# Reshaping a minibinder against the iron transport protein FeoA

The target was the bacterial Fe2+ transport system protein FeoA: MIFRSRRAAKALAHHEHEIGCTSLCCAKSGQSLCVTRLCGGANECAKLRELGVREGALVTVLQHGTPILIRIDGARFGIGQSAAENVLCDVIG

The starting design was a 93-residue helical minibinder: SSAKERFLDLFEEIESGPSEVMTLKEYVKILEKMAELLDPEHRKEFQEALNAFKEVVERGSDDDEELARVKKRMDDVMIRIVKEFIKELEAQQ

This is the structural model for those sequences.
């Protein structure tokens, strides 16, 4: 498939975590999650923490898409798939 | 690079670039830049979805279902155009 061989095609690609790991990128619309770990680079993690995405934070996925629409502490914002892959979570509801 | 390539570059930035974690108002600004790169037929469709999404974001609605609905509409249009442009550019190689 053509889009799989290009940069934009890779941006559409999505990695599913297999066994023993859940990331925000795999969460479904309507799910509530608790952030357990930030695995990204230091700058990415600092931006996430500024917006409230930190260990123990409760996240609601409003719409899984591009970007993923989430809510934390009443604030809503978008998070791209690359950043979301590095936010590990436990599903609460 | 062509307008289509610049459109795809902005799409890639949403998913994995420096702008991948953003407020909804910042996301609207990126979408407006993307709209400016489109031919009139694609722009009409993209702008209609963008206007609906922008209106909800700017009004500051607390209705998460409404926001998710207009966001999905925006995603559907954007992803279809992205797929079309990838296919077109690869056919030119």
């Amino acid at each position: 498939m053509i889009f799989r061989s290009r940069r934009a095609a890779k941006a559409l690609a999505h990695h599913e975590h297999e066994i023993g790991c859940t990331s925000l990128c795999c969460a479904k619309s309507g799910q509530s999650l608790c952030v357990t770990r930030l695995c990204g680079g230091a700058n990415e993690c600092a931006k996430l923490r500024e917006l409230g995405v930190r260990e123990g934070a409760l996240v609601t996925v409003l719409q899984h898409g591009t970007p993923i629409l989430i809510r934390i502490d009443g604030a809503r914002f978008g998070i791209g798939q690359s950043a979301a892959e590095n936010v590990l979570c436990d599903v609460i509801g | 690079s062509s307008a289509k390539e610049r459109f795809l570059d902005l799409f890639e930035e949403i998913e994995s670039g420096p702008s991948e974690v953003m407020t909804l108002k910042e996301y609207v600004k990126i979408l407006e830049k993307m709209a400016e790169l489109l031919d009139p037929e694609h722009r009409k469709e993209f702008q209609e979805a963008l206007n609906a999404f922008k209106e909800v974001v700017e009004r500051g609605s607390d209705d998460d279902e409404e926001l998710a609905r207009v966001k999905k509409r925006m995603d559907d249009v954007m992803i279809r155009i992205v797929k079309e442009f990838i296919k077109e550019l690869e056919a030119q190689q």

All structures and binding effects here came from computation rather than measurement.

The binder's first helix lay against the target's N-terminal helix and Thr66–Pro67 loop. The following binder loop made backbone hydrogen bonds with target Gly78 and Gly80 and set Val21 into a hydrophobic patch. Helix 4 crossed target Gln63 and Leu69, with its Asp64 bridging target Arg71 and Arg76.

## 1. Leu8Ile, Ile14Ser, Lys71Glu

In helix 1, Leu8 touched target Ala8, and Ile14 target Thr66 and Pro67. Lys71, in helix 4, hydrogen-bonded to that loop's backbone and target Gln63. If tested, this variant was expected to fall far behind the starting design, which stayed the running best. It could not be placed reliably, perhaps because the target loop lost support from both sides.

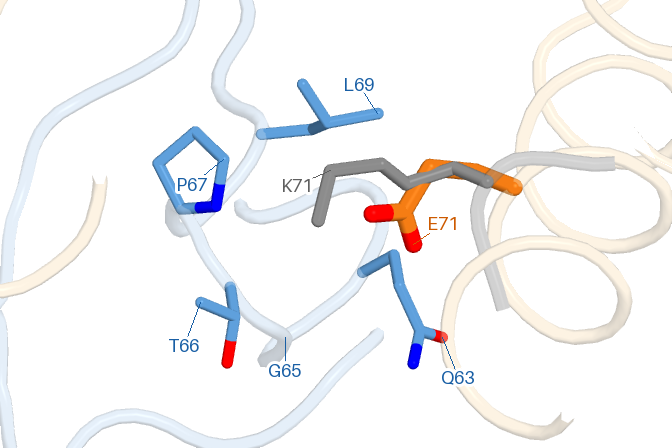
Lys71Glu beside target Gln63, Thr66 and Pro67, with the old side chain gray, the new one orange and target residues blue. Each close-up shows one of several predicted models, with close polar atoms joined by dashes; a bond that most other predictions lack is treated as absent in the text.

## 2. Glu20Asp, Tyr27Trp, Asp63Arg

Loop residue Glu20 lay against target Ser82 and Ala83, Tyr27 in helix 2 hydrogen-bonded to target Thr66's backbone, and Asp63 grazed target Arg76. Predicted binding was weaker than the running best's. Asp20 remained near target Glu44, while Trp27 packed without the hydrogen bond. Neighbouring contacts also slipped, suggesting that the larger ring fitted awkwardly.

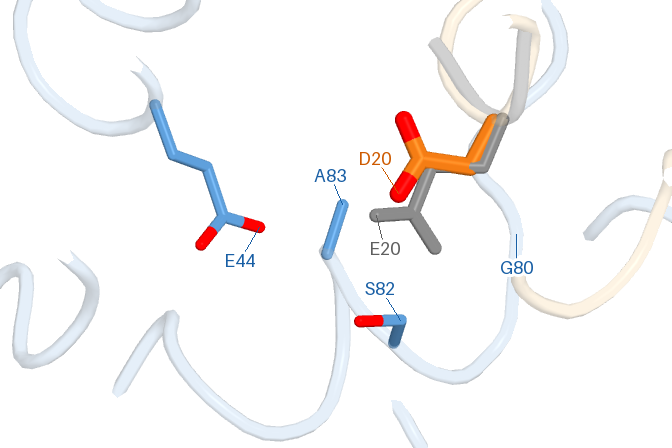
Glu20Asp with target Glu44, Gly80, Ser82 and Ala83.

## 3. Tyr27Glu, Asp63Met

Tyr27 also rested on target Pro67, whereas loop residue Asp63 was peripheral. Carrying these mutations, the design was predicted to be a weaker binder. Glu27 still reached the proline, but helix 4 lost its hydrogen bonds to target Gln63. A carboxylate probably suited this surface less well than tyrosine's ring.

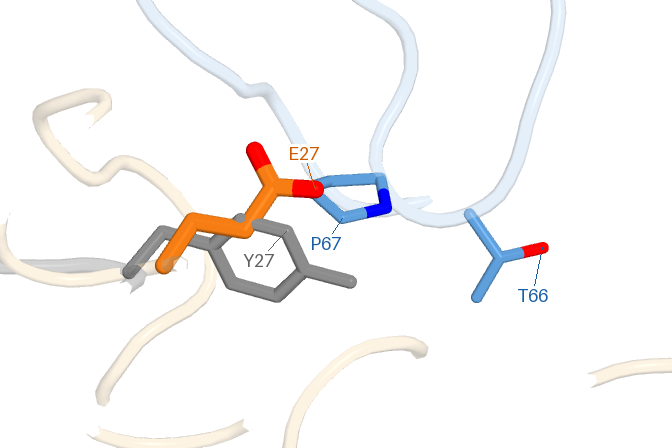
Tyr27Glu beside target Thr66 and Pro67.

## 4. Glu15Ala, Ile79Asn

Glu15, late in helix 1, contacted target Ala11, Thr66 and Gln81, while Ile79 in helix 4 brushed target Leu12 and Thr66. The prediction flagged affinity as up, and both mutations were carried forward. Ala15 kept only the backbone bonds to target Gln81 and Ser82, and Asn79 made no lasting contact. Burying glutamate's charge may have cost more than its contacts repaid, though neither mutation was tried alone.

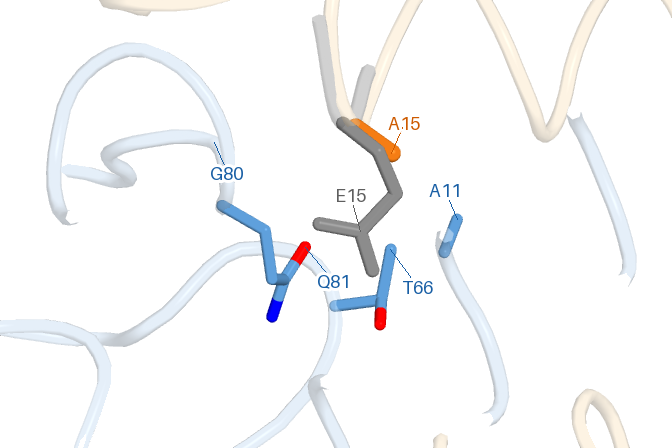
Glu15Ala with target Ala11, Thr66 and Gln81.

## 5. Ser19Lys, Glu20Gly, Lys71Met

In the loop, Ser19 had no steady partner and Glu20 sat near target Glu44. Lys71 lay across target Gln63, Pro67 and Leu69. The variant gave a predicted affinity gain and became the running best. Gly20 preserved the backbone bond to target Gly80, Met71 kept lysine's packing, and Lys19 grazed target Lys47. Relief of acid–acid repulsion and removal of a charge from a largely nonpolar site were both plausible contributors.

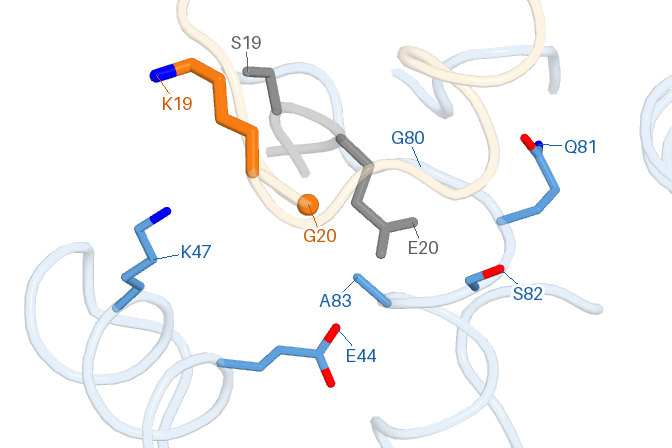
Glu20Gly and Ser19Lys near target Glu44, Lys47 and Gly80.

## 6. Asp64Trp, Leu89Tyr

At opposite ends of helix 4, Asp64 paired with target Arg71 and Arg76, and Leu89 touched target Met1. For this variant, computed affinity declined sharply. No dependable binding mode emerged. The likeliest cause was that tryptophan could not replace the salt bridges.

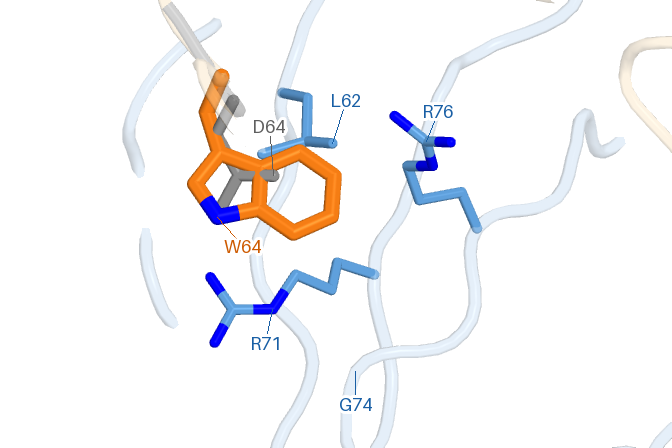
Asp64Trp with target Leu62, Arg71 and Arg76.

## 7. Phe11Arg, Ser16Asp, Lys19Ile

In helix 1, Phe11 contacted target Ala8 and Thr66, and Ser16 hydrogen-bonded to target Ser82. Lys19 skimmed target Lys47. In a test, this variant would be expected to draw level with the running best, which was retained. Arg11 hydrogen-bonded to the threonine, Asp16 kept the serine bond, and Ile19 lost contact. New interactions may have offset the loss of a salt bridge between binder Asp9 and target Arg4.

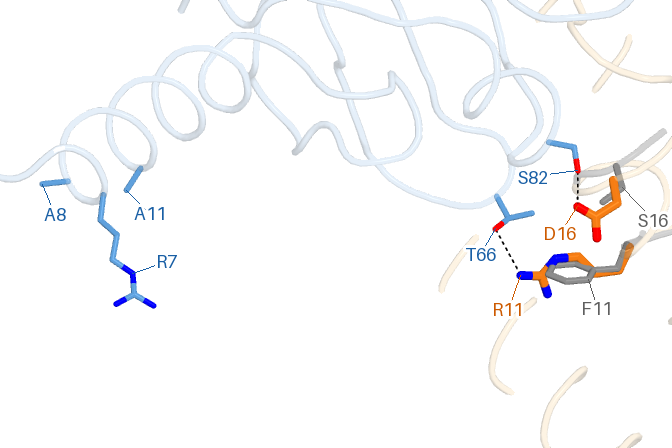
Phe11Arg and Ser16Asp with target Ala8, Thr66 and Ser82.

## 8. Lys4Pro, Ser16Ala, Val21Tyr

Lys4, early in helix 1, had no stable contact, Ser16 bonded to target Ser82, and Val21 nestled among target Leu48, Leu51, Phe77 and Ile79. Modelled binding was stronger than the running best's, and all three mutations were kept. Tyr21 spanned target Lys47, Leu51 and Phe77, while Pro4 and Ala16 offered little contact. The ring may have covered the patch better, although effects on helix 1 could also have mattered.

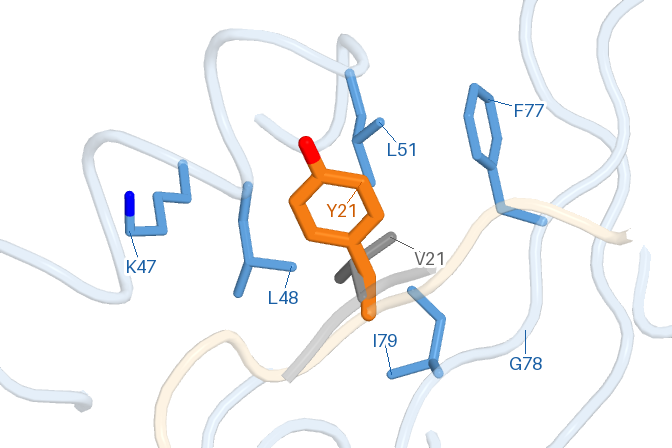
Val21Tyr among target Lys47, Leu48, Leu51 and Phe77.

## 9. Asp9Val, Gly20Asn, Ile86Leu

Asp9 in helix 1 paired with target Arg4, Gly20 bonded to target Gly80, and Ile86 in helix 4 touched target Ala8 and Ala9. With these mutations, the design was predicted to bind more weakly. Val9 and Leu86 disengaged, and Asn20 kept the backbone bond, but binder Tyr21 and Thr23 left target Phe77. That loosening of the loop may have contributed.

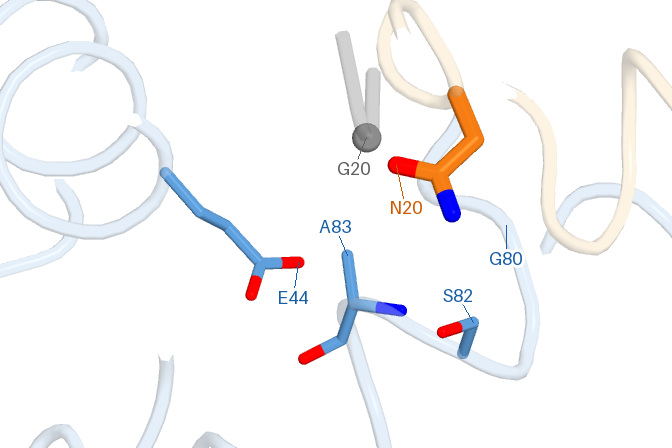
Gly20Asn beside target Glu44, Gly80 and Ala83.

## 10. Ile14Asn, Lys19Glu, Tyr21Phe

Ile14 covered target Thr66 and Pro67, while Lys19 and Tyr21 both leaned on target Lys47. Predicted affinity was flagged as far down. Glu19 formed a salt bridge with that lysine and Phe21 sat well within the hydrophobic patch, but Asn14 abandoned the target loop. Losing isoleucine's nonpolar packing seemed the best explanation, consistent with variant 1.

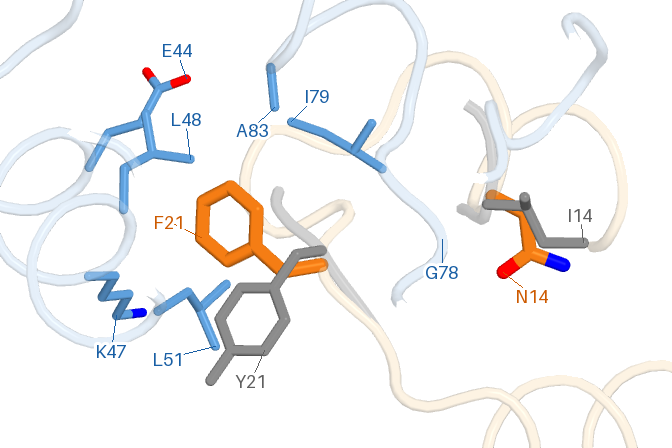
Tyr21Phe and Ile14Asn with target Lys47, Leu48, Leu51 and Ile79.

## 11. Glu5Lys, Phe11Trp, Lys72Arg

Glu5 in helix 1 brushed target Met1 and Arg4, Phe11 touched target Thr66, and Lys72 in helix 4 met target Gln63. The result was predicted parity, leaving the running best unchanged. Lys5 grazed target Ile2, Trp11 additionally reached target Phe3, and Arg72 hydrogen-bonded to the glutamine. These contacts apparently added little overall.

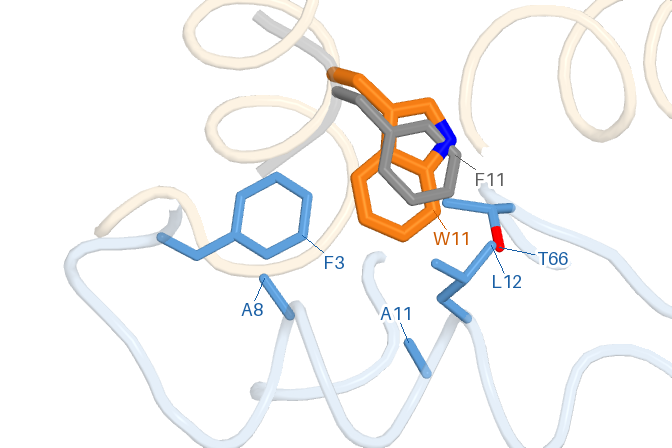
Phe11Trp with target Phe3, Ala8 and Thr66.

## 12. Ala15Tyr, Leu24Glu, Ala68Tyr

Ala15 made backbone bonds to target Gln81 and Ser82. Leu24 in helix 2 and Ala68 in helix 4 lightly touched the target strands around Leu69. For this variant, predicted affinity declined. Both tyrosines gained packing and Glu24 paired with target Arg76, but binder Asp64 lost its bridge to that arginine. The new acid may have displaced a more useful partner.

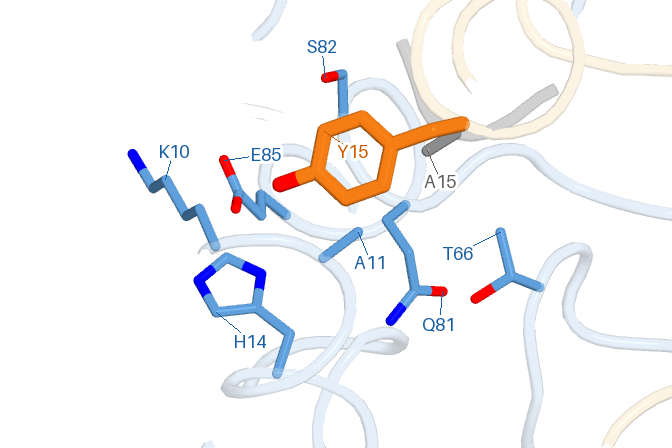
Ala15Tyr with target Ala11, Thr66, Gln81 and Ser82.

## 13. Gly20Ser, Leu67Tyr, Met71Trp

Gly20 bonded to target Gly80. In helix 4, Leu67 touched target Leu69 and Arg76, and Met71 target Gln63, Pro67 and Leu69. If tested, this variant was expected to match the running best, and it was not adopted. Ser20 added target Leu48 and Trp71 reached target Ile68 and Gly78, while Tyr67 kept only the arginine. There seemed to be room for extra bulk, without net reward.

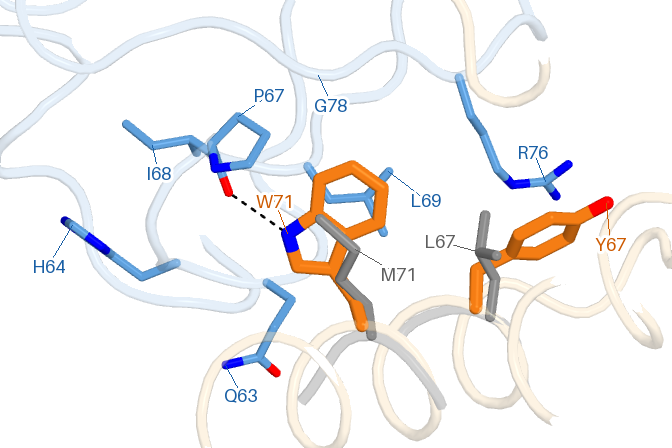
Met71Trp and Leu67Tyr with target Gln63, Pro67, Leu69 and Arg76.

## 14. Lys19Glu, Asp62Pro, Asp64Pro

Lys19 rested on target Lys47. Asp62, in the loop before helix 4, paired with target Arg71, and Asp64 with target Arg71 and Arg76. Computed binding was far weaker than the running best's. No reliable pose was found, plausibly because the prolines removed both carboxylates and constrained the backbone.

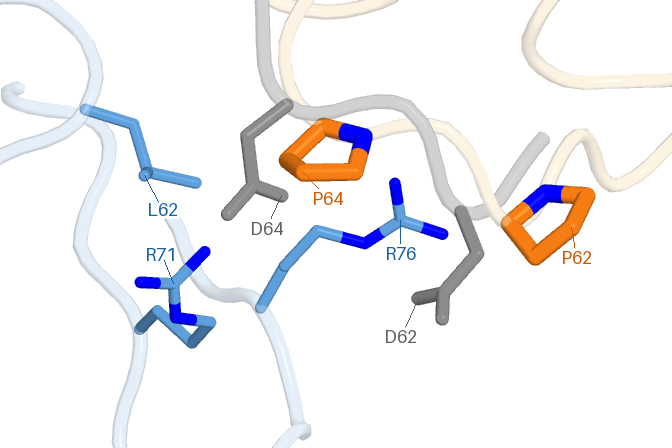
Asp64Pro and Asp62Pro beside target Leu62, Arg71 and Arg76.

## 15. Ala15Tyr, Asp75Asn, Ile86Val

Ala15 held its backbone bonds, Asp75 in helix 4 hydrogen-bonded to target His15 and Thr66, and Ile86 touched target Ala8 and Ala9. Carrying these mutations, the design was predicted to bind much like the running best, which stood. Tyr15 added packing against target Thr66 and Gln81, Asn75 lost the histidine bond, and Val86 disengaged. The effects were presumably small or cancelled out.

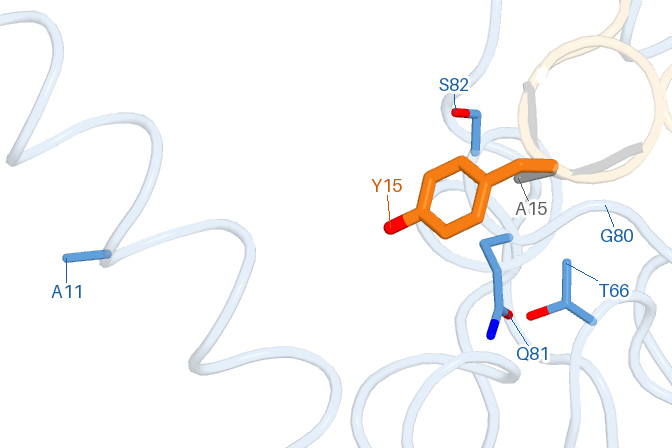
Ala15Tyr beside target Thr66, Gln81 and Ser82.

## 16. Leu67Met, Lys72Arg, Val82Thr

Along helix 4, Leu67 contacted target Leu69 and Arg76, Lys72 met target Gln63, and Val82 had no regular partner. Predicted affinity registered as flat, and the mutations were dropped. Met67 retained only the arginine, Arg72 kept the glutamine, and Thr82 stayed clear. Binder Leu24 gained packing against target Leu69, perhaps compensating.

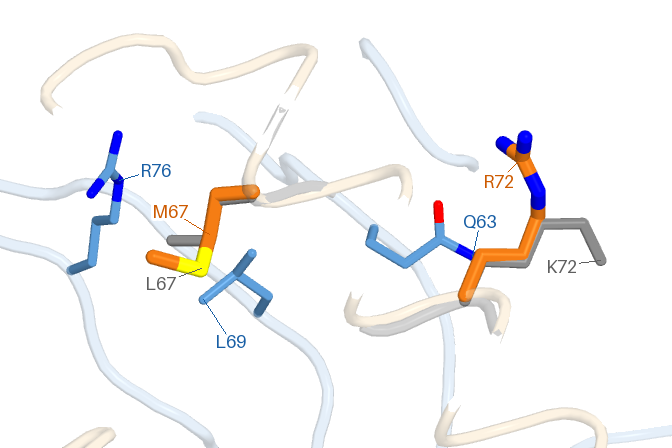
Leu67Met and Lys72Arg with target Gln63, Leu69 and Arg76.

## What FeoA wants from a binder

The best design was variant 8, predicted to bind far better than the start, with a confidently modelled interface: SSAPERFLDLFEEIAAGPKGYMTLKEYVKILEKMAELLDPEHRKEFQEALNAFKEVVERGSDDDEELARVMKRMDDVMNRIVKEFIKELEAQQ

It carried Lys4Pro, Glu15Ala, Ser16Ala, Ser19Lys, Glu20Gly, Val21Tyr, Lys71Met and Ile79Asn.

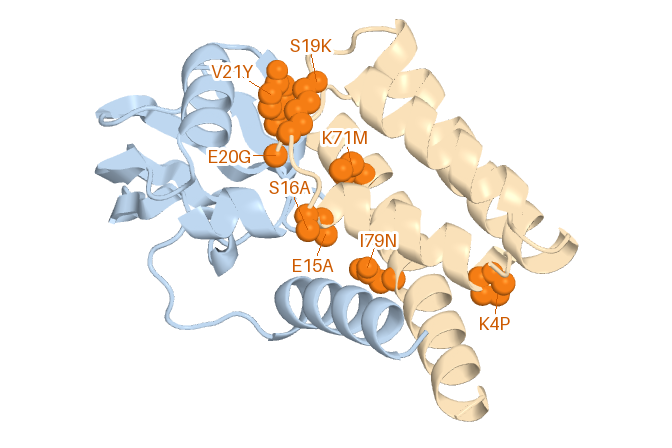
The final complex, with the target pale blue, the binder pale orange and mutated side chains as orange spheres.

Because mutations always came in groups, individual preferences remained inferences. The predictions favored a binder with nonpolar Ile14 and aromatic Tyr27 against the target's Thr66–Pro67 loop, and acidic Asp64 facing target Arg71 and Arg76. They also favored small, uncharged residues at binder positions 15 and 20, where the backbone did the bonding, tyrosine at 21 over target Leu51 and Phe77, and a hydrophobic side chain at 71. Binder positions 11, 67 and 72 appeared tolerant.

The predictions argued against polar replacements at binder position 14, losing the carboxylate at 64, and acids at 20, 24, 27 or 71. Extra contacts alone were no assurance of better predicted binding.